Substitutions in an antibody Fv directed at KlcA

A methionine lies at the centre of a helical patch on the Escherichia coli antirestriction protein KlcA, among nonpolar neighbours edged by acidic residues and arginines. This note compares variants of an antibody Fv modelled against that patch. All structures and effects come from computational assessment of the interface, and none from experiment.

Target sequence: MNTQDQPVTASLVAEAQRLDFLPTYFGPRLMMRGEALVYAWLRRLCERYNGAYWHYYTLSDGGFYLAPDLAERLEIEVDGNGFRGELSADAAGIVATLFALGQLAAEIAGTDAADALIDRYHFLRGFAAGHPEAAAIYRAID

Starting Fv: VH: QVQLVQSGAEVKKPGASVKVSCKAFGYTFTESLMHWVRQAPGQGLEWVGWILPSSGVTNYAQKFQGRVTMTRDTSISTAYMELSRLRSDDTAVYYCARFTLSQWMLDIWGQGTMVTVSS VL: DIQMTQSPSSVSASVGDRVTIACRASESIIENLNWYQQRPGKAPQLLIYAASTLQSGVPSRFSGSGSGTDFTLTINSLQPEDFATYYCQQAWDADLTFGGGTKLEIK

Modelled complex:
Amino acid sequence: MNTQDQPVTASLVAEAQRLDFLPTYFGPRLMMRGEALVYAWLRRLCERYNGAYWHYYTLSDGGFYLAPDLAERLEIEVDGNGFRGELSADAAGIVATLFALGQLAAEIAGTDAADALIDRYHFLRGFAAGHPEAAAIYRAID
Amino acid sequence: QVQLVQSGAEVKKPGASVKVSCKAFGYTFTESLMHWVRQAPGQGLEWVGWILPSSGVTNYAQKFQGRVTMTRDTSISTAYMELSRLRSDDTAVYYCARFTLSQWMLDIWGQGTMVTVSS
Amino acid sequence: DIQMTQSPSSVSASVGDRVTIACRASESIIENLNWYQQRPGKAPQLLIYAASTLQSGVPSRFSGSGSGTDFTLTINSLQPEDFATYYCQQAWDADLTFGGGTKLEIK
């Protein structure tokens, strides 16, 4: 093989393209439900989270995530696996998006839409391996 | 001022088509979804579908799939809904309504367009 | 589709009364529930979004509450202009659905 794998890169969605983001990645039916689940997951995981503007990110492999526009690190607590730790807002957004994708895919299991969400989940999970906070992200979602 | 202005009332025969327009004023047309909602005389509100004005992507209620087409012309900030193979039970007021991206609600409604399908 | 059930279908009340209107979703929609007012011969107008947040310009006598599947709209001290039909609407799925409506009539 004459080409090494290139890292998956994230791109911030510009304001002009934000309207099309959610229906592209969550699908046209589930776009509001998907976005609401991401926000609900961060609120569940982070007691101090009290709302924010959210950035949308596309991944070069076809994944995506949302992340709050916050400068402070967020204390994340995951009841199911006992994880407790501080994450950047970007990493916390990745964790919340992974939980939301997993939950939504389970709720609509057995449909083509669920299969698409499972693909998005795996793309994002793969992206997290190259993230500066990869170890914490993987522990949070374990 | 933000407002949606719809085309005038239509009278159609069964089997015909109707195309209703909705012109947006006072906001950036491509930054919000446009929904269509209808109301038969004396009845409740029924969602027909939506269009993303930026890309033209649509989503229709199952009931209207195959009979409804939603389009837009961004150069004149206008959305359109066309309903084909009309039946008498398509008689209704048809509303366009702006859907705000940040709040997921229908905050501005057009005045409505009465479509009468006489059997 | 998420079905929305409103009750009652109609209510008669007097100016100054307190009225409560119920809305139930067929599955949990968390707090993604909107309320609309429609006066006779007019387009609907948004009153409340996110279950409990009043739209700008809506009088404080209107309030909303609930989460999950059960929601209420309350109107304190009814005014003559409040006699209208009220609709709830879920914003959990993009295939929007409305409740059947509640007609509020003057007694």

Antibody residues are marked HC (heavy chain) or LC (light chain), and unmarked residues belong to KlcA. Numbering is sequential along each chain and follows no antibody scheme. Each step modifies, and is compared with, the working design, the best variant up to that point.

Step 1. LC W92R replaces a CDR-L3 tryptophan that lies against R33, A36 and L37 and shares a backbone hydrogen bond with R33. The substitution is predicted to be neutral and is not kept. The arginine touches only R33, bringing like charges together. A new salt bridge from LC D1 to R29 replaces that from LC D93, but the contacts do not explain why the lost packing costs so little.

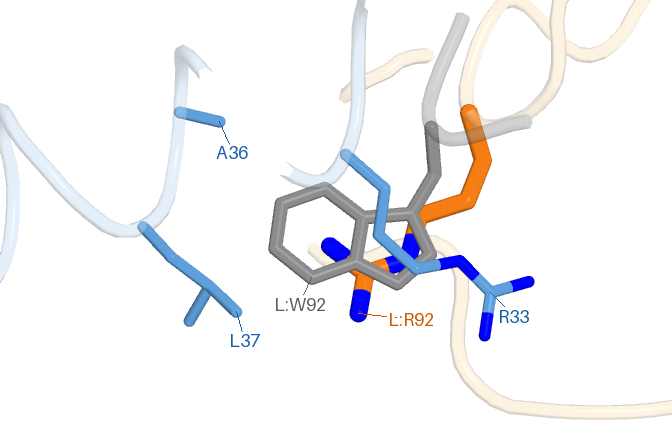
LC W92R beside R33, A36 and L37, with the old side chain gray, the new one orange and target residues blue. Only one of the repeated predictions is pictured each time, with dashes for its possible hydrogen bonds; the discussion ignores those that don't recur across predictions.

Step 2. LC E27D shortens a CDR-L1 side chain that forms a salt bridge with R33. Predicted affinity is essentially unchanged, and glutamate stays. The aspartate has no stable partner on KlcA, while HC N59 and the HC Y60 backbone gain hydrogen bonds to R29. The bridge may be dispensable, or these bonds may offset its loss.

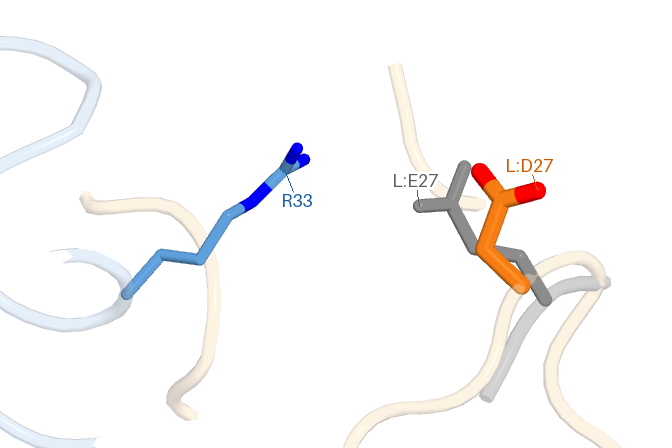
LC E27D beside R33.

Step 3. LC A91M enlarges a CDR-L3 alanine that only grazes M32. The variant comes out far behind in the prediction and is dropped. The new methionine does rest against M32, but HC L52 loses P23, HC W104 loses A36 and LC D93 loses its salt bridge to R29. The added bulk probably shifts how the Fv sits.

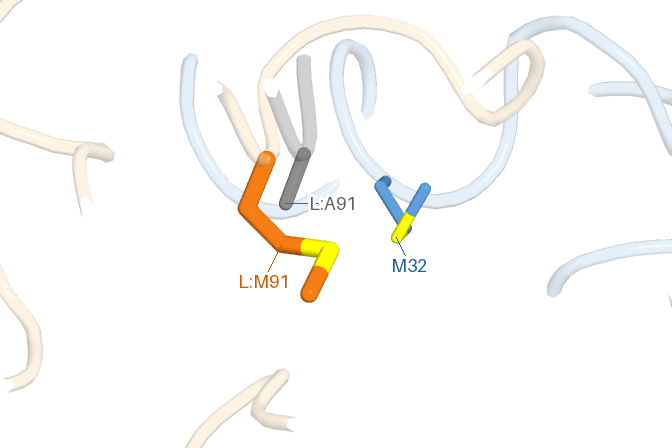
LC A91M next to M32.

Step 4. HC L33Q puts an amide in place of a CDR-H1 leucine that contacts L19. This is predicted to weaken binding, so leucine is retained. The glutamine only brushes L19 and M31, and a polar group is probably a poor match for these nonpolar side chains.

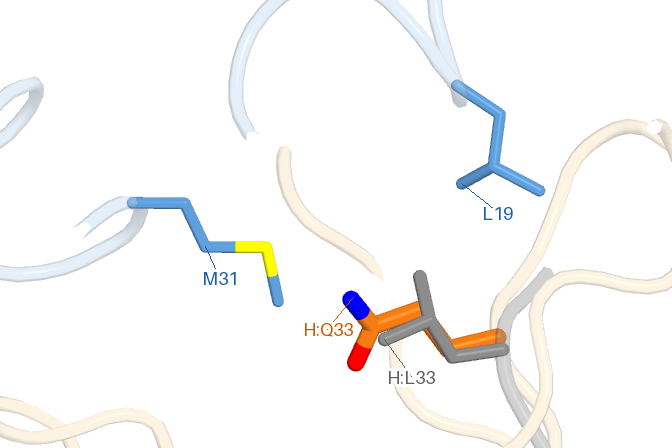
HC L33Q with L19 and M31.

Step 5. LC A94S adds a hydroxyl to a CDR-L3 alanine that touches R29 and M31 and pairs with the R29 backbone. The predicted effect is neutral, leaving the working design unchanged. Serine keeps the R29 interactions and hydrogen-bonds to the P28 backbone but loses M31, apparently an even trade.

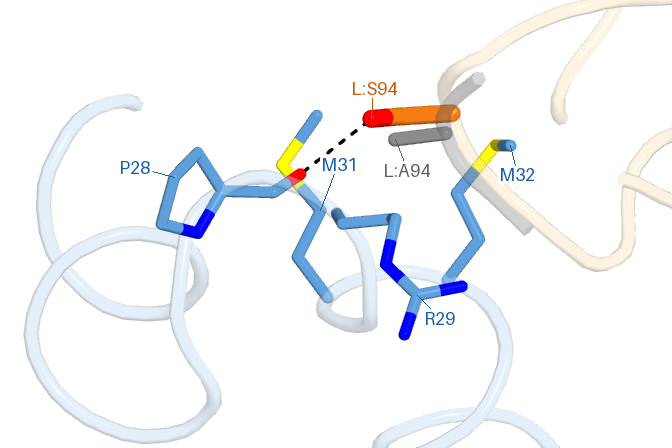
LC A94S among P28, R29, M31 and M32.

Step 6. HC L101H + LC W92F alters a CDR-H3 leucine that contacts L19 and the tryptophan lying over R33, A36 and L37. Predicted affinity is much higher, and the pair enters the working design. The histidine meets L19, L22 and Y56 and hydrogen-bonds to Y56, while phenylalanine preserves the tryptophan's contacts. HC W104 also gains L19, L22 and M31, although it leaves A36 and CDR-H2 loses some contact. Fuller coverage of the nonpolar surface may explain the gain, but neither substitution can be credited alone.

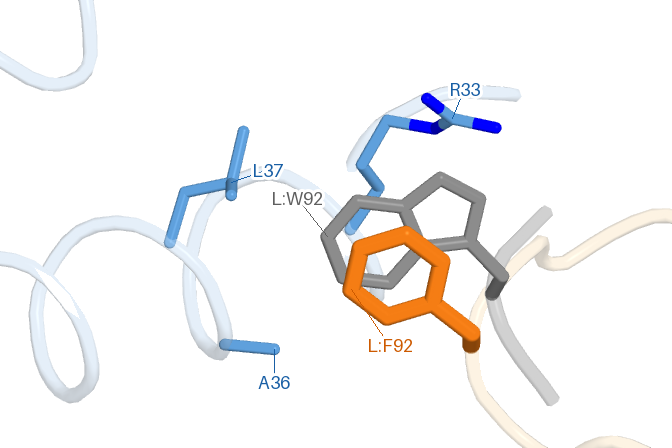
LC W92F against R33, A36 and L37.

Step 7. HC S32A + HC H101Y changes a CDR-H1 serine at the fringe of L19 and the histidine contacting L19, L22 and Y56. The pair comes out level in the prediction and is set aside. Alanine remains peripheral, whereas tyrosine lies against R18 and L19 and hydrogen-bonds to E15. These contacts may compensate for those of the histidine.

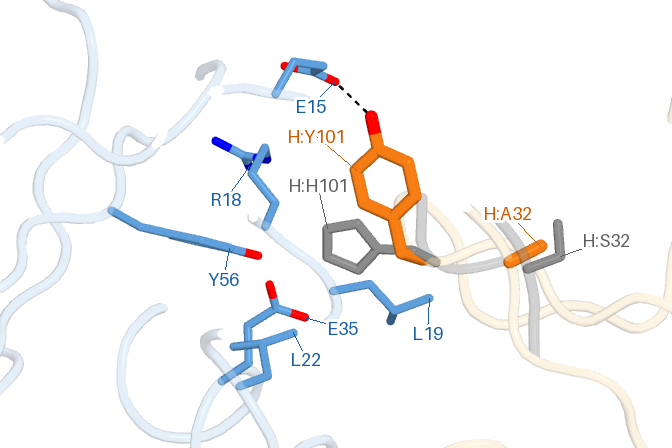
HC S32A + HC H101Y with E15, R18, L19, L22 and Y56.

Step 8. HC W104R replaces a CDR-H3 tryptophan that covers L19, L22, M31 and M32 and hydrogen-bonds to E35. The substitution is predicted to be slightly beneficial and is carried forward. Arginine keeps contact with M32, hydrogen-bonds to its backbone and forms a salt bridge with E35. HC H101 also gains a hydrogen bond to E35, and HC S55 regains one to D20. Charge pairing probably just outweighs the lost aromatic packing.

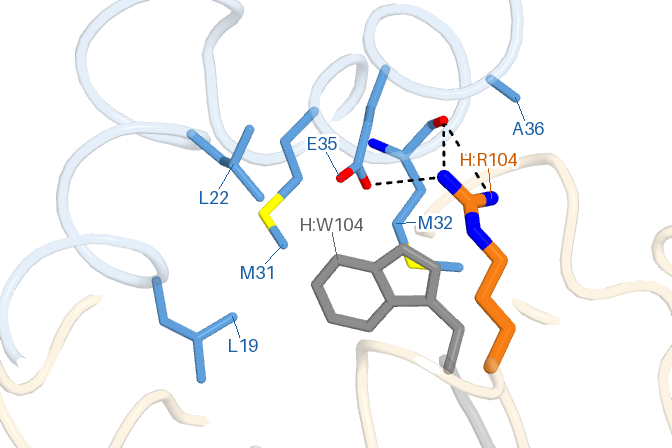
HC W104R with L19, L22, M31, M32 and E35.

Step 9. LC A94S recurs, with the alanine now touching R29 and M32. It is again predicted to be neutral and is not adopted. Serine hydrogen-bonds to the backbones of P28, R29 and M32, but HC S55 loses D20 and LC F92 loses L37. The new bonds may do no more than repay these losses and the cost of taking a hydroxyl out of water.

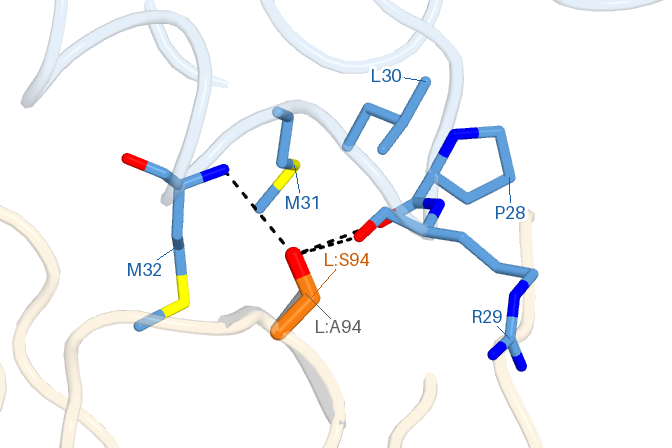
LC A94S beside the stretch from P28 to M32.

Step 10. LC N32Y places an aromatic ring where a CDR-L1 asparagine scarcely reaches A36. The change is predicted to strengthen binding and joins the working design. Tyrosine settles against A36, with no contacts changing elsewhere. The small target alanine probably leaves room for a ring to cover the helix surface without displacing neighbours.

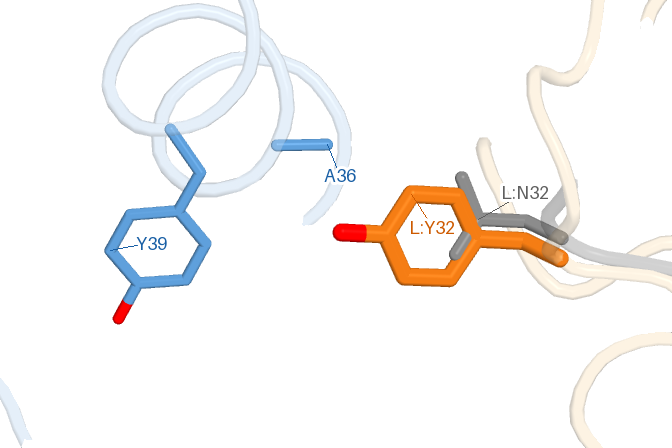
LC N32Y near A36 and Y39.

Step 11. LC A94L + LC L96W enlarges two CDR-L3 residues, the alanine against R29 and M32 and a leucine in marginal contact with M32. Predicted affinity is much lower, and both are discarded. LC L94 contacts M31 and M32 but leaves R29, and the tryptophan finds no lasting target contact. HC L52 and HC S55 both lose D20. Crowding may displace the Fv, although either substitution could be responsible.

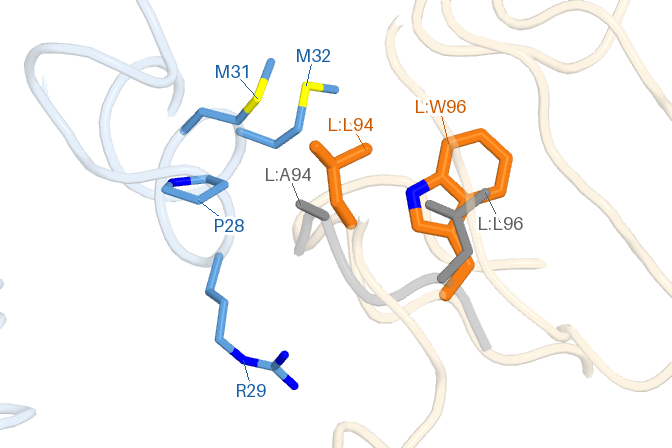
LC A94L + LC L96W with P28, R29, M31 and M32.

Step 12. HC H101M removes the histidine, which now touches L19, L22 and E35 and hydrogen-bonds to E35. The prediction is about even, so histidine stays. Methionine lies against L19, M31 and M32, suggesting that nonpolar packing can stand in for the hydrogen bond. Every residue tried here reaches L19.

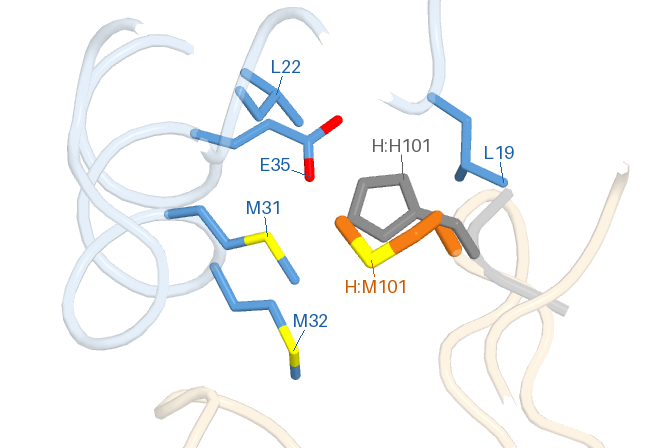
HC H101M among L19, L22, M31, M32 and E35.

Step 13. HC S32L + LC A91M enlarges two residues that lightly touch L19 and M32, respectively. The combination is predicted to be deleterious and is not kept. The leucine still only skims L19, and the methionine presses against M32, while HC H101 loses L19 and LC F92 loses L37. Step 3 makes the methionine the likelier cause, but the leucine's effect is not isolated.

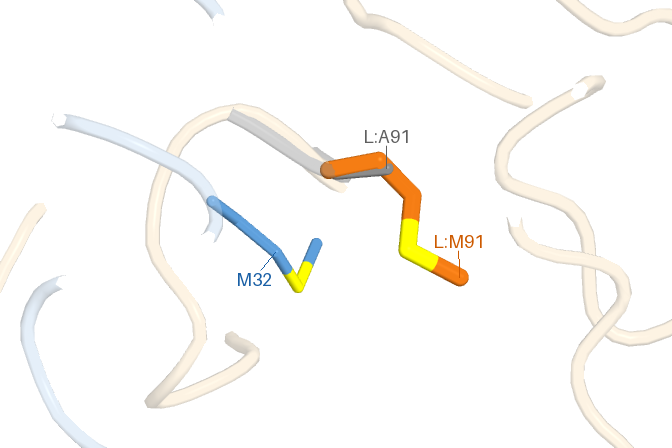
LC A91M beside M32.

Step 14. HC R104F + LC A91M replaces the arginine bonded to E35 and the M32 backbone, together with the alanine at the edge of M32. The variant falls far behind in the prediction, and the working design stands. Both new side chains contact M32, and phenylalanine also touches E35, but the arginine's salt bridge and hydrogen bond are gone. Lost charge pairing may add to the crowding inferred in step 3.

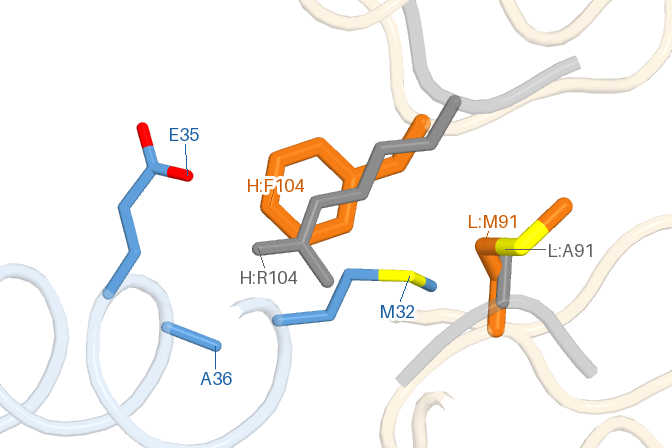
HC R104F + LC A91M with M32, E35 and A36.

Step 15. HC E31Q + HC R104I removes the charges of a CDR-H1 glutamate that grazes L19 and of the arginine engaging M32 and E35. The pair is predicted to be strongly deleterious and is rejected. Glutamine makes only glancing contact with E15, A16 and L19, while isoleucine meets A36 and Y39 in place of M32 and E35. Loss of the arginine's interactions is the more plausible cause, though neither change is tested alone.

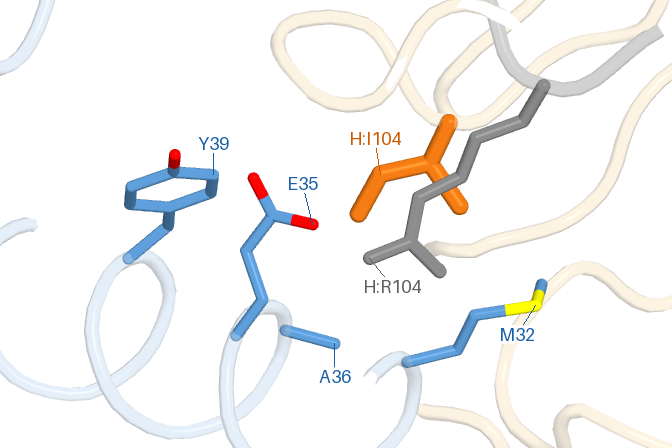
HC R104I with M32, E35, A36 and Y39.

The best design overall is that of step 10, carrying HC L101H + HC W104R + LC N32Y + LC W92F. It comes out far ahead of the starting Fv in the prediction, and its interface is modelled with confidence.

Final Fv: VH: QVQLVQSGAEVKKPGASVKVSCKAFGYTFTESLMHWVRQAPGQGLEWVGWILPSSGVTNYAQKFQGRVTMTRDTSISTAYMELSRLRSDDTAVYYCARFTHSQRMLDIWGQGTMVTVSS VL: DIQMTQSPSSVSASVGDRVTIACRASESIIEYLNWYQQRPGKAPQLLIYAASTLQSGVPSRFSGSGSGTDFTLTINSLQPEDFATYYCQQAFDADLTFGGGTKLEIK

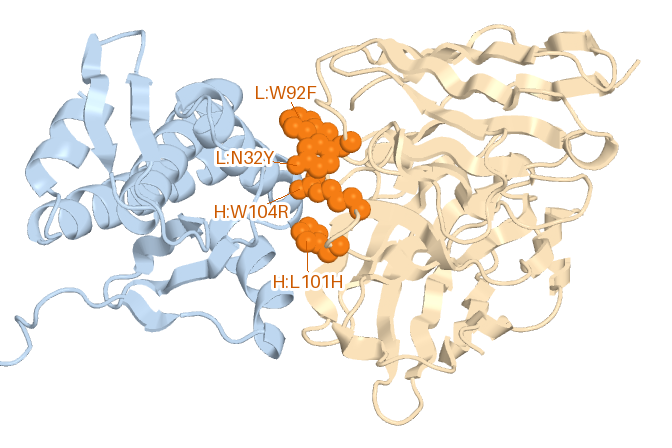
The final complex, with KlcA pale blue, the Fv pale orange and side chains that differ from the start as orange spheres.

The predictions favor a binder that covers the nonpolar surface around L19, M31 and M32 and pairs with the charges at its edge. HC W50, HC L52 and HC F99 supply packing, HC S54 and HC S55 hydrogen-bond to D20, and acidic LC residues face R29 and R33. Arginine is preferred at HC 104, opposite E35, with tryptophan, another hydrogen-bond donor, close behind. Tyrosine at LC 32 suits the surface at A36. Histidine at HC 101 and phenylalanine at LC 92 are favored together, although each position tolerates other side chains.

Near M32, the predictions favor small residues: alanine at LC 91, and alanine or serine at LC 94. They argue against methionine at LC 91, combined bulk at LC 94 and LC 96, and glutamine in place of the nonpolar HC L33. Purely nonpolar residues at HC 104 also appear unfavorable, though that evidence comes only from paired substitutions.